# Interface edits in a nanobody designed against a MarR family regulator

## The starting design

The starting design was a nanobody (VHH) of 118 residues, positioned against a MarR family EPS-associated transcriptional regulator from Betaproteobacteria. All structures and binding effects described here were computed, not measured.

Target sequence: MTPEEQASFRLLRAVQQHPEYSQRELAQAVGLSLGRTNYVLRALIEKGWVKIDRFMQSTEKVNKTAYILTPTGLHHRLMLTRNYINRKKQEYAALESELAVLLAEEGEGARSKPVTGFGGPTQQ

Starting nanobody: QVQLVESGGGLVQAGGSLRLSCAASRSLSSDYDMGWYRQAPGKQRELVADITYGGTGDYADSVKGRFTIARDNAKNTAYLQMNSLKPEDTAVYYCNALHADSIFDELWGQGTQVTVSS

Structure prediction before any mutation:
Amino acid sequence: MTPEEQASFRLLRAVQQHPEYSQRELAQAVGLSLGRTNYVLRALIEKGWVKIDRFMQSTEKVNKTAYILTPTGLHHRLMLTRNYINRKKQEYAALESELAVLLAEEGEGARSKPVTGFGGPTQQ
Amino acid sequence: QVQLVESGGGLVQAGGSLRLSCAASRSLSSDYDMGWYRQAPGKQRELVADITYGGTGDYADSVKGRFTIARDNAKNTAYLQMNSLKPEDTAVYYCNALHADSIFDELWGQGTQVTVSS
């Protein structure tokens, strides 16, 4: 899963969970800069995965933007969810392997010490 | 109404440095973040770096450690310090300003050419 796909996944989730969020609130929720968020969000809109619903904020007479997941976007979000899960499973397996190696190395280090007894000094 | 004007581009040898400036013609509110993008011939425009009003910068992986973005709010100017330049950095560099709450409230400069010779 590329960094761009990861950003798309996180933004699609955030849009689905918080259709009321502004661009800055979305950026904060997914841990991206405003510029990076704008870039990815525009790409998602161009793909037709996200659509914009503009409305006038009654207190300010200013257009506000809501970001809405389209049916196509939901489909792709679900596909990205599967890909994300598979990547995490691979990362978990890699971490398990690395830990096993390190634990074996620690055990080898302990066995290399002079024999004064297993566990140490307290032989009655 | 607000215009962004880039300067500081030019020809430089690989390993050299350039400093780009982007001056806004009028003061930008604290709701705007500023950024630098680049576009090489035949390629899509890509984000290089951006910076919040408060001074927090973010960088593309390809420029991390070599480029530094800074912002002087009193002068309405953003800077991009480009060190250890590579031929791959050759592009037109564009400054922009993005409004925090409005996805289509954006300002773009005309661009400045950066050419890095080997």

Numbering is sequential along each chain, without an antibody scheme. In CDR1, Asp33 formed a salt bridge with target Arg24. In CDR2, Asp50 hydrogen-bonded to target Ser33 and the Gly35 backbone, while framework Leu47 lay against target Gly35 and Arg36. CDR3 ran past target Ser22, Gln23 and Arg24, and also reached the target helix carrying Asn38 and Arg42 and the strand residues Ile52 and Tyr67.

## CDR3 and its neighbouring loops

The first variant was A100P/I103P/F104S. Binder Ala100 had shared a backbone hydrogen bond with target Arg24, Ile103 had packed against target Gln23, Leu41, Arg42 and Tyr67, and Phe104 against target Arg42 and Ile52. This variant was predicted to bind far less tightly than the starting design. It could not be placed reliably. Two prolines may have distorted the loop, but their effect was inseparable from the loss of the aromatic ring.

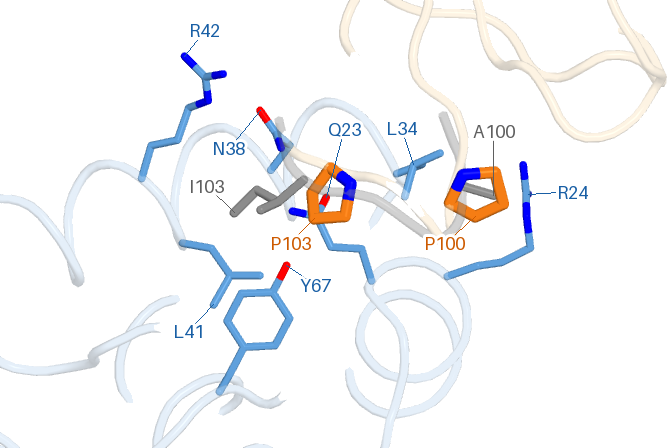
I103P and A100P near target Arg24, Leu41 and Arg42, with old side chains gray, new ones orange and target residues blue. In every panel, a dashed line is a polar contact in that particular model; the text goes by what most predictions agree on, which may be fewer bonds.

H99N/E106W replaced a histidine whose backbone bonded to target Gln23 and a glutamate that paired with target Arg42. The variant showed far poorer predicted binding. Its position on the target was uncertain. Tryptophan cannot form the salt bridge, a plausible cost, although H99N may also have contributed.

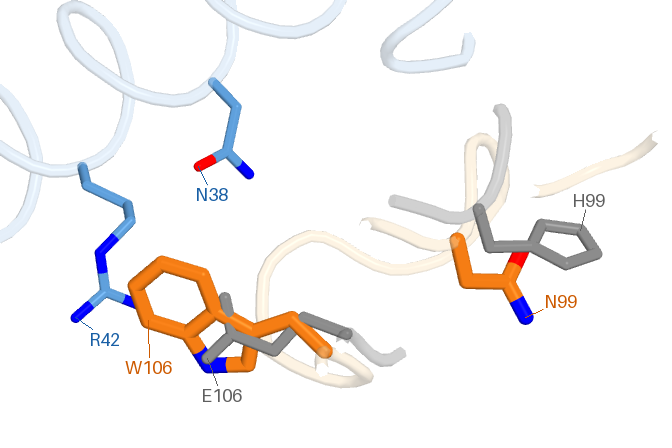
E106W and H99N with target Asn38 and Arg42.

A100P alone changed the alanine that rested on target Arg24 and bonded to its backbone. Modelled recognition of the target was far poorer. No dependable pose emerged. Proline lacks an amide hydrogen and restricts the main chain, so it probably could not sustain this close backbone pairing.

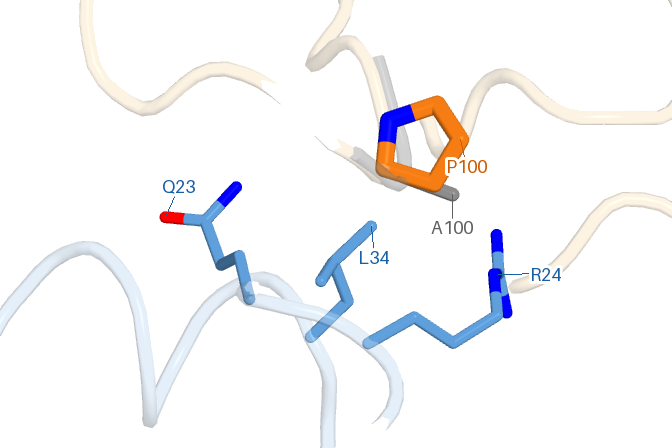
A100P with target Gln23, Arg24 and Leu34.

S30N/L98I/I103V altered binder Ser30, which grazed target Arg24, Leu98, which lay on target Asn38, and the extensively packed Ile103. With these edits, the binder was expected to bind less tightly. Its contacts could not be assigned with confidence. Both CDR3 edits kept hydrophobic side chains, which hinted that shape mattered too, though no edit was isolated.

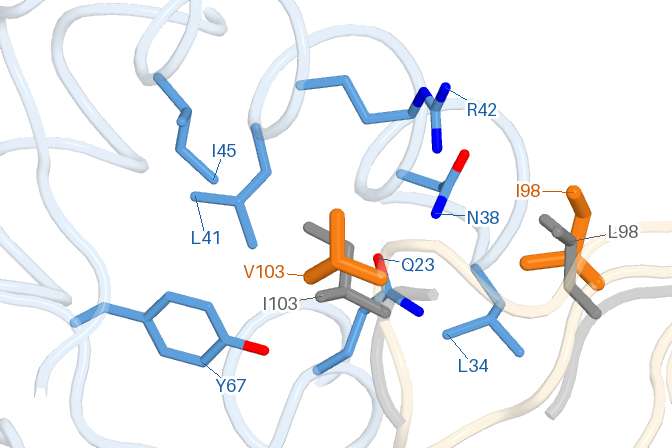
I103V and L98I with target Asn38, Leu41 and Arg42.

D58A/D101K removed two acidic side chains. Binder Asp58 had contacted target Ser33 and formed a salt bridge with Arg36, and binder Asp101 had hydrogen-bonded to target Ser22. Predicted affinity rose, and this variant became the best design so far, with both edits carried forward. Ala58 only brushed target Ser33, and Lys101 only brushed target Ser22 and Thr65. These sparser contacts did not explain the gain.

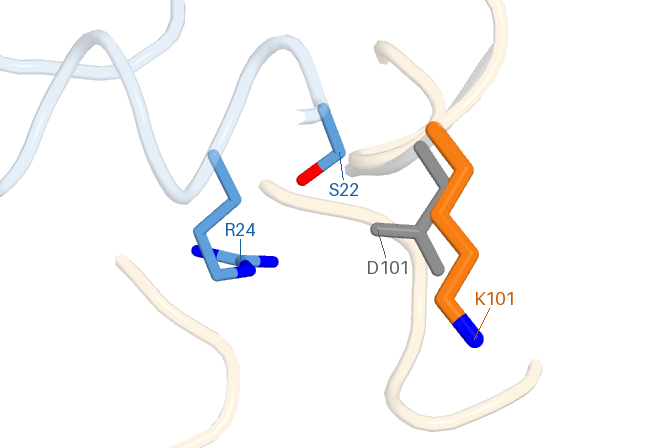
D101K with target Ser22 and Arg24.

S102N/I103L/F104P changed binder Ser102, which skimmed target Gln23, and the two hydrophobic residues lying against target Arg42. The variant was predicted to bind less tightly than the best design so far. Asn102 made no consistent contact, and Pro104 made only faint ones. Leu103 met target Gln23, Ile52 and Tyr67, with a backbone bond to Arg54. Binder Leu47 gained contact with target Tyr39, but His99 lost its bond to target Gln23, suggesting that the loop had settled less favorably.

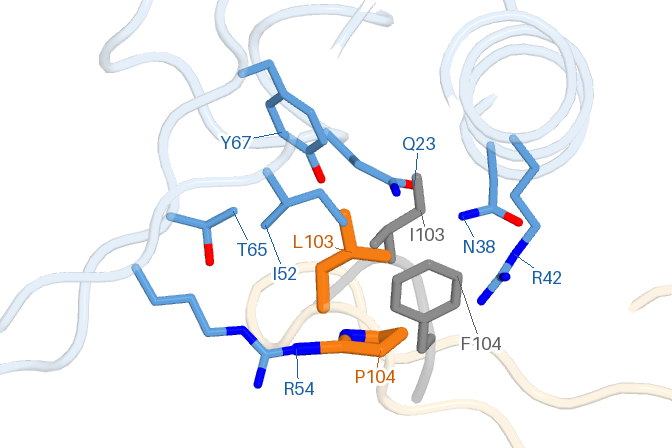
I103L and F104P with target Gln23, Arg42, Ile52 and Arg54.

## Around target Arg24 and Arg42

A100G removed the methyl group from the alanine that lay against target Arg24. The variant showed better predicted binding and became the best design so far, adding A100G to D58A/D101K. Gly100 kept the backbone bond to target Arg24, and the backbone of binder Asp31 gained a bond to the same arginine. Phe104 reached target Arg54, while Ile103 lost its bond to target Asn38. The small size and flexibility of glycine probably let the loops fit more comfortably.

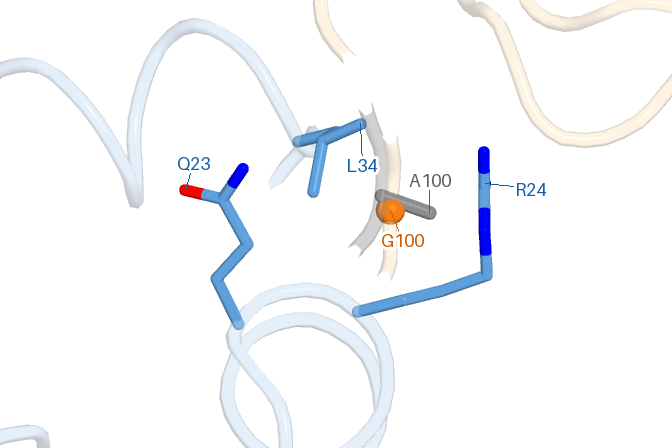
A100G with target Gln23, Arg24 and Leu34.

D31N/Y32K/E106F changed two CDR1 residues at target Arg24, one bonded through its backbone and one in light contact, and the glutamate paired with target Arg42. Predicted recognition was far poorer. Asn31 added a hydrogen bond to target Arg24, and Lys32 remained peripheral. However, Phe106 scarcely reached target Arg42, Ile103 lost its backbone bond to that residue, and Phe104 left target Arg54. The missing salt bridge was a likely contributor, as in H99N/E106W, though neither variant isolated it.

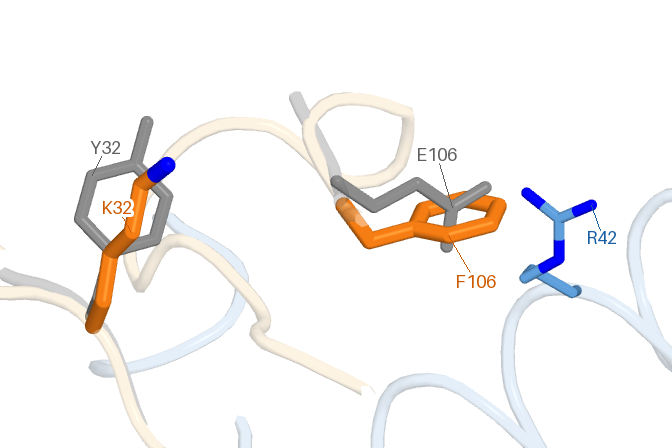
E106F and Y32K with target Arg42.

D33S/I103S/F104Y replaced the aspartate paired with target Arg24, the isoleucine against target Gln23, Leu41 and Arg42, and the phenylalanine against target Ile52 and Arg54. The binder was expected to bind far less tightly. No reliable arrangement of the complex was found. Losing both a charge pair and hydrophobic bulk could have accounted for this.

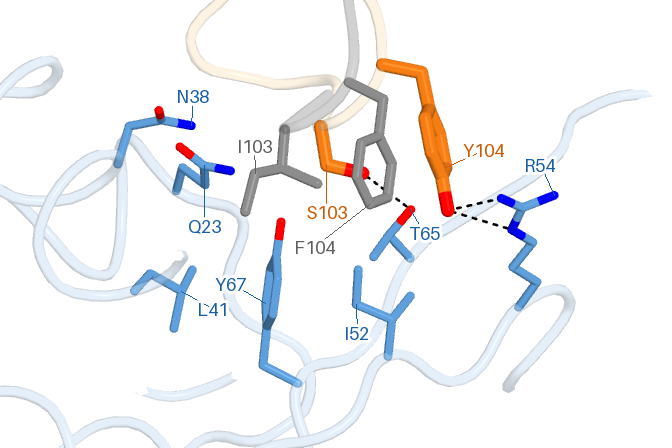
I103S and F104Y with target Gln23, Leu41, Ile52 and Arg54.

D33N/G100R/I103G edited two binder residues bonded to target Arg24, together with the isoleucine beside target Leu41. Computed affinity fell sharply. The binding mode was left uncertain. The edits neutralized an acid, put a positive charge near the target's arginine and deleted a packing side chain, any of which could have been costly.

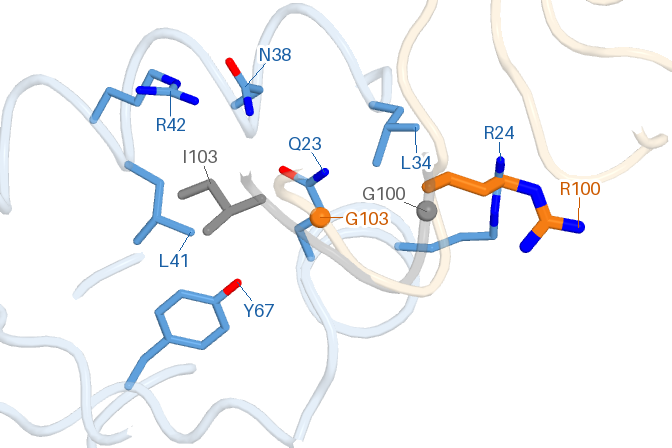
I103G and G100R, overlaid on the earlier design's pose, with target Arg24, Leu41 and Arg42.

## CDR3 across the target's helices and strands

G100A/F104P restored alanine where glycine bonded to target Arg24, and replaced the ring resting on target Ile52 and Arg54. This variant was predicted to bind far less tightly than the best design so far. It yielded no trustworthy pose. Reversing the glycine edit probably cost something, and proline may have compounded this by stiffening the loop and removing aromatic packing.

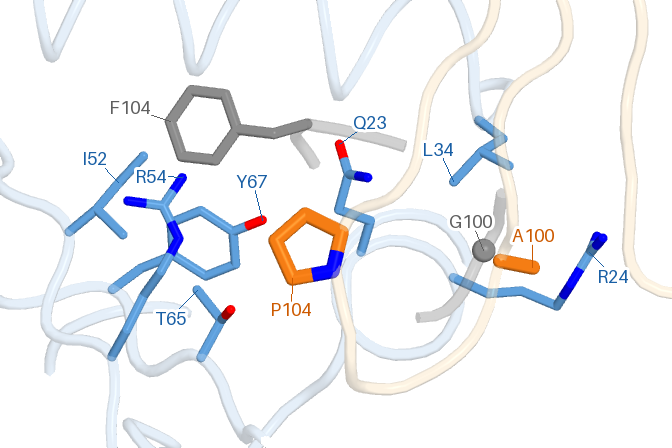
G100A and F104P with target Arg24, Ile52 and Arg54.

G100A/I103F/F104P combined those two edits with a change to the isoleucine against target Gln23, Leu41 and Arg42. The variant showed poorer predicted binding than the best design so far. Phe103 kept those partners, added target Ile45, Ile52 and Tyr67, and bonded through its backbone to target Thr65. Ala100 bonded to the backbones of target Gln23 and Arg24, but Pro104 made little contact and Asp31 lost its bond. The decline was smaller than with G100A/F104P, suggesting that a ring at position 103 partly compensated.

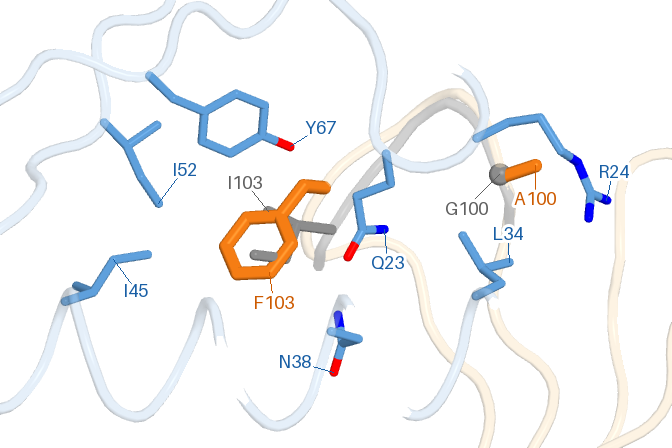
I103F and G100A with target Arg24, Ile45, Ile52 and Tyr67.

L98T/G100Y/I103V altered the leucine on target Leu34 and Asn38, the glycine at target Arg24 and the isoleucine beside target Leu41. Modelled recognition was far poorer. The binder had no well-defined placement. Tyrosine may have crowded the backbone pairing, while the two shorter side chains offered less packing surface.

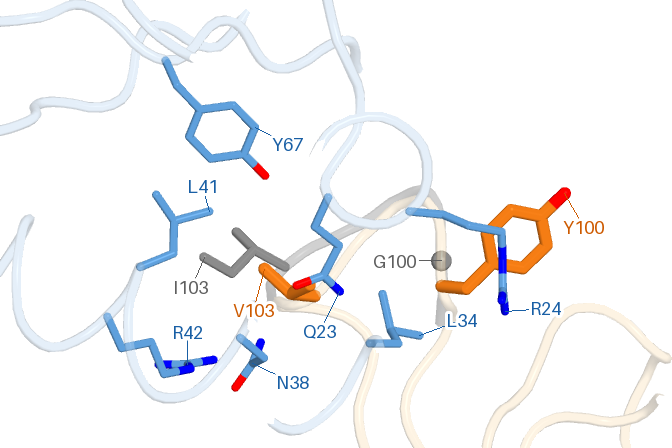
I103V and G100Y, overlaid on the earlier design's pose, with target Arg24, Leu41 and Arg42.

L98W/I103Y placed aromatic rings where leucine had touched target Leu34 and Asn38, and isoleucine had touched target Gln23, Leu41 and Arg42. The binder was expected to bind far less tightly. Its contacts could not be established. Since phenylalanine had fitted at position 103, tryptophan at 98 was a plausible obstacle, although the tyrosine hydroxyl could also have interfered.

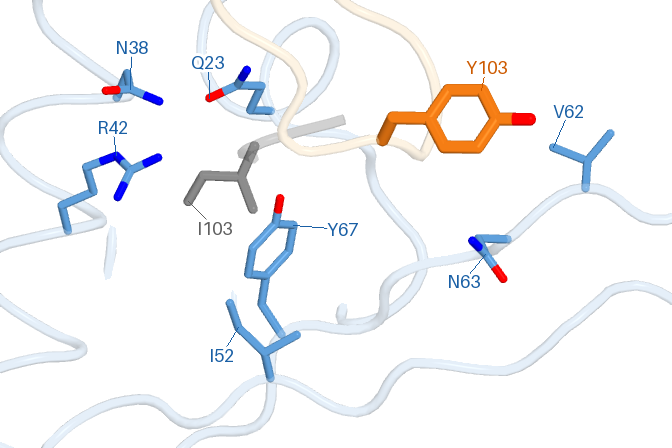
I103Y, overlaid on the earlier design's pose, with target Arg42, Ile52 and Tyr67.

D31P/L98F changed the aspartate whose backbone bonded to target Arg24, and again the leucine on target Leu34 and Asn38. Predicted affinity dropped steeply. No convincing pose was obtained. A ring at position 98 may have fitted poorly against the helix, or proline may have reshaped CDR1.

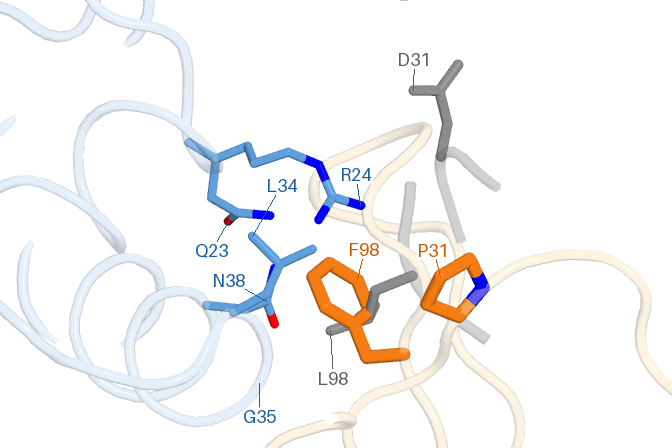
L98F and D31P with target Arg24, Leu34 and Asn38.

F104Y added a hydroxyl to the ring lying on target Ile52 and Arg54. The variant was predicted to bind about as tightly as the best design so far, and the edit was not kept. Tyr104 packed against target Arg42 and Ile52. Either ring apparently served, with no evident benefit from the hydroxyl.

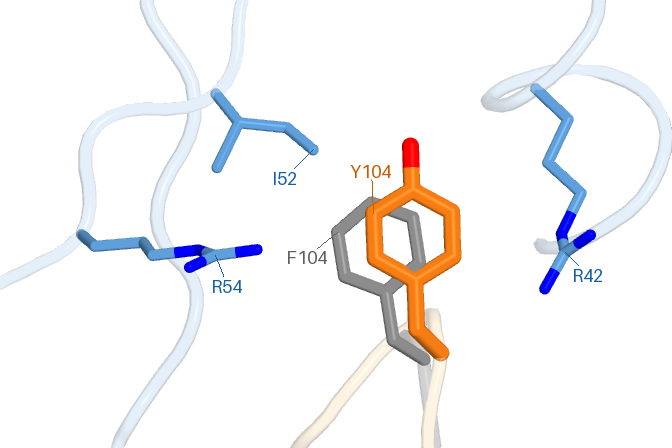
F104Y with target Arg42, Ile52 and Arg54.

## CDR1 and the middle of CDR3

D31E/D33E/I103L lengthened both aspartates at target Arg24 and moved the branch point of the side chain against target Gln23, Leu41 and Arg42. The variant showed poorer predicted binding. Both glutamates formed salt bridges with target Arg24. Leu103 bonded through its backbone to target Asn38 and Arg42 but no longer rested on Gln23. That lost packing, or the cost of ordering longer side chains, may have outweighed the added bonds.

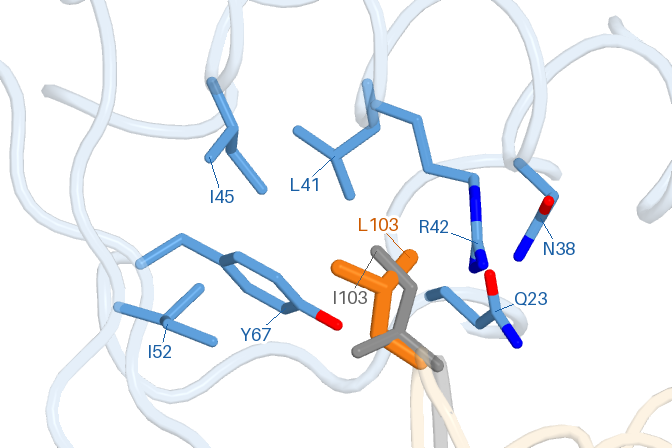
I103L with target Gln23, Asn38, Leu41 and Arg42.

S30R/S102N/I103H replaced serines that lightly touched target Arg24 and Gln23, respectively, and the isoleucine against target Gln23, Leu41 and Arg42. Predicted recognition was better, and all three edits were kept. Arg30 stayed peripheral, while Asn102 lay against target Asn63 and bonded to its backbone. His103 packed among target Arg42, Ile52, Thr65 and Tyr67, hydrogen-bonding to Tyr67 and, through its backbone, to Thr65. The binder's main chain also gained bonds from Gly100 to target Ser22 and from Lys101 to target Thr65. Closer pairing with the target's strands probably underlay the gain, though no single edit could be credited.

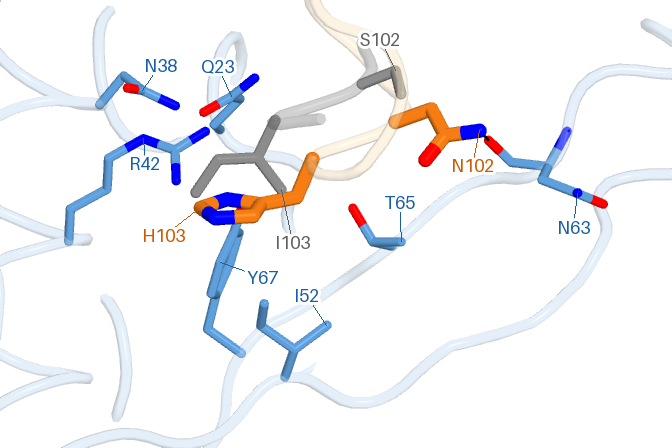
I103H and S102N with target Ile52, Asn63, Thr65 and Tyr67.

## The resulting interface

The best design overall carried S30R/D58A/A100G/D101K/S102N/I103H. It was predicted to bind far more tightly than the starting design, and its interface was modelled with confidence.

Final nanobody: QVQLVESGGGLVQAGGSLRLSCAASRSLSRDYDMGWYRQAPGKQRELVADITYGGTGAYADSVKGRFTIARDNAKNTAYLQMNSLKPEDTAVYYCNALHGKNHFDELWGQGTQVTVSS

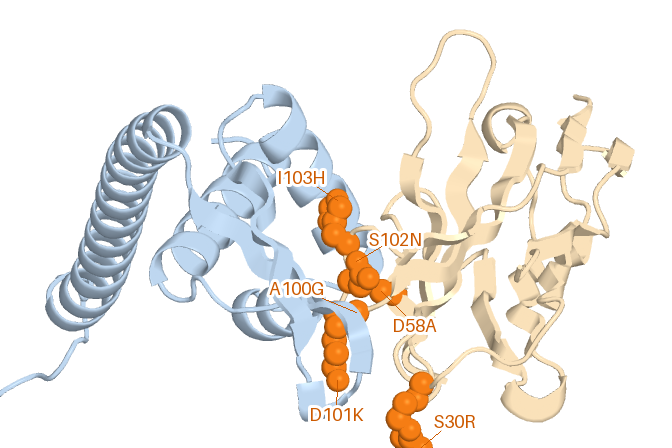
The whole final complex, with the target pale blue, the binder pale orange and side chains that differ from the start as orange spheres.

The predictions favored a CDR3 that could hydrogen-bond through its backbone both at target Ser22 to Arg24 and at target Thr65. The clearest preference was at binder position 100, where glycine outperformed alanine and proline was strongly disfavored. Position 104 accepted phenylalanine or tyrosine against target Ile52. Asn102 and His103, introduced with Arg30, supplied an amide and a polar ring suited to the target's strands. Ala58 and Lys101 were favored as a pair, for no clear structural reason.

The favored designs also retained acidic Asp33 and Glu106 opposite target Arg24 and Arg42, and aliphatic Leu98 against target Asn38. Binder Leu47 and Asp50 contacted the target around Gly35 but were never varied. On the less direct evidence of combined edits, the predictions argued against removing either salt bridge, placing bulky residues at 98 or 100, shrinking the side chain at 103, or putting proline at 104.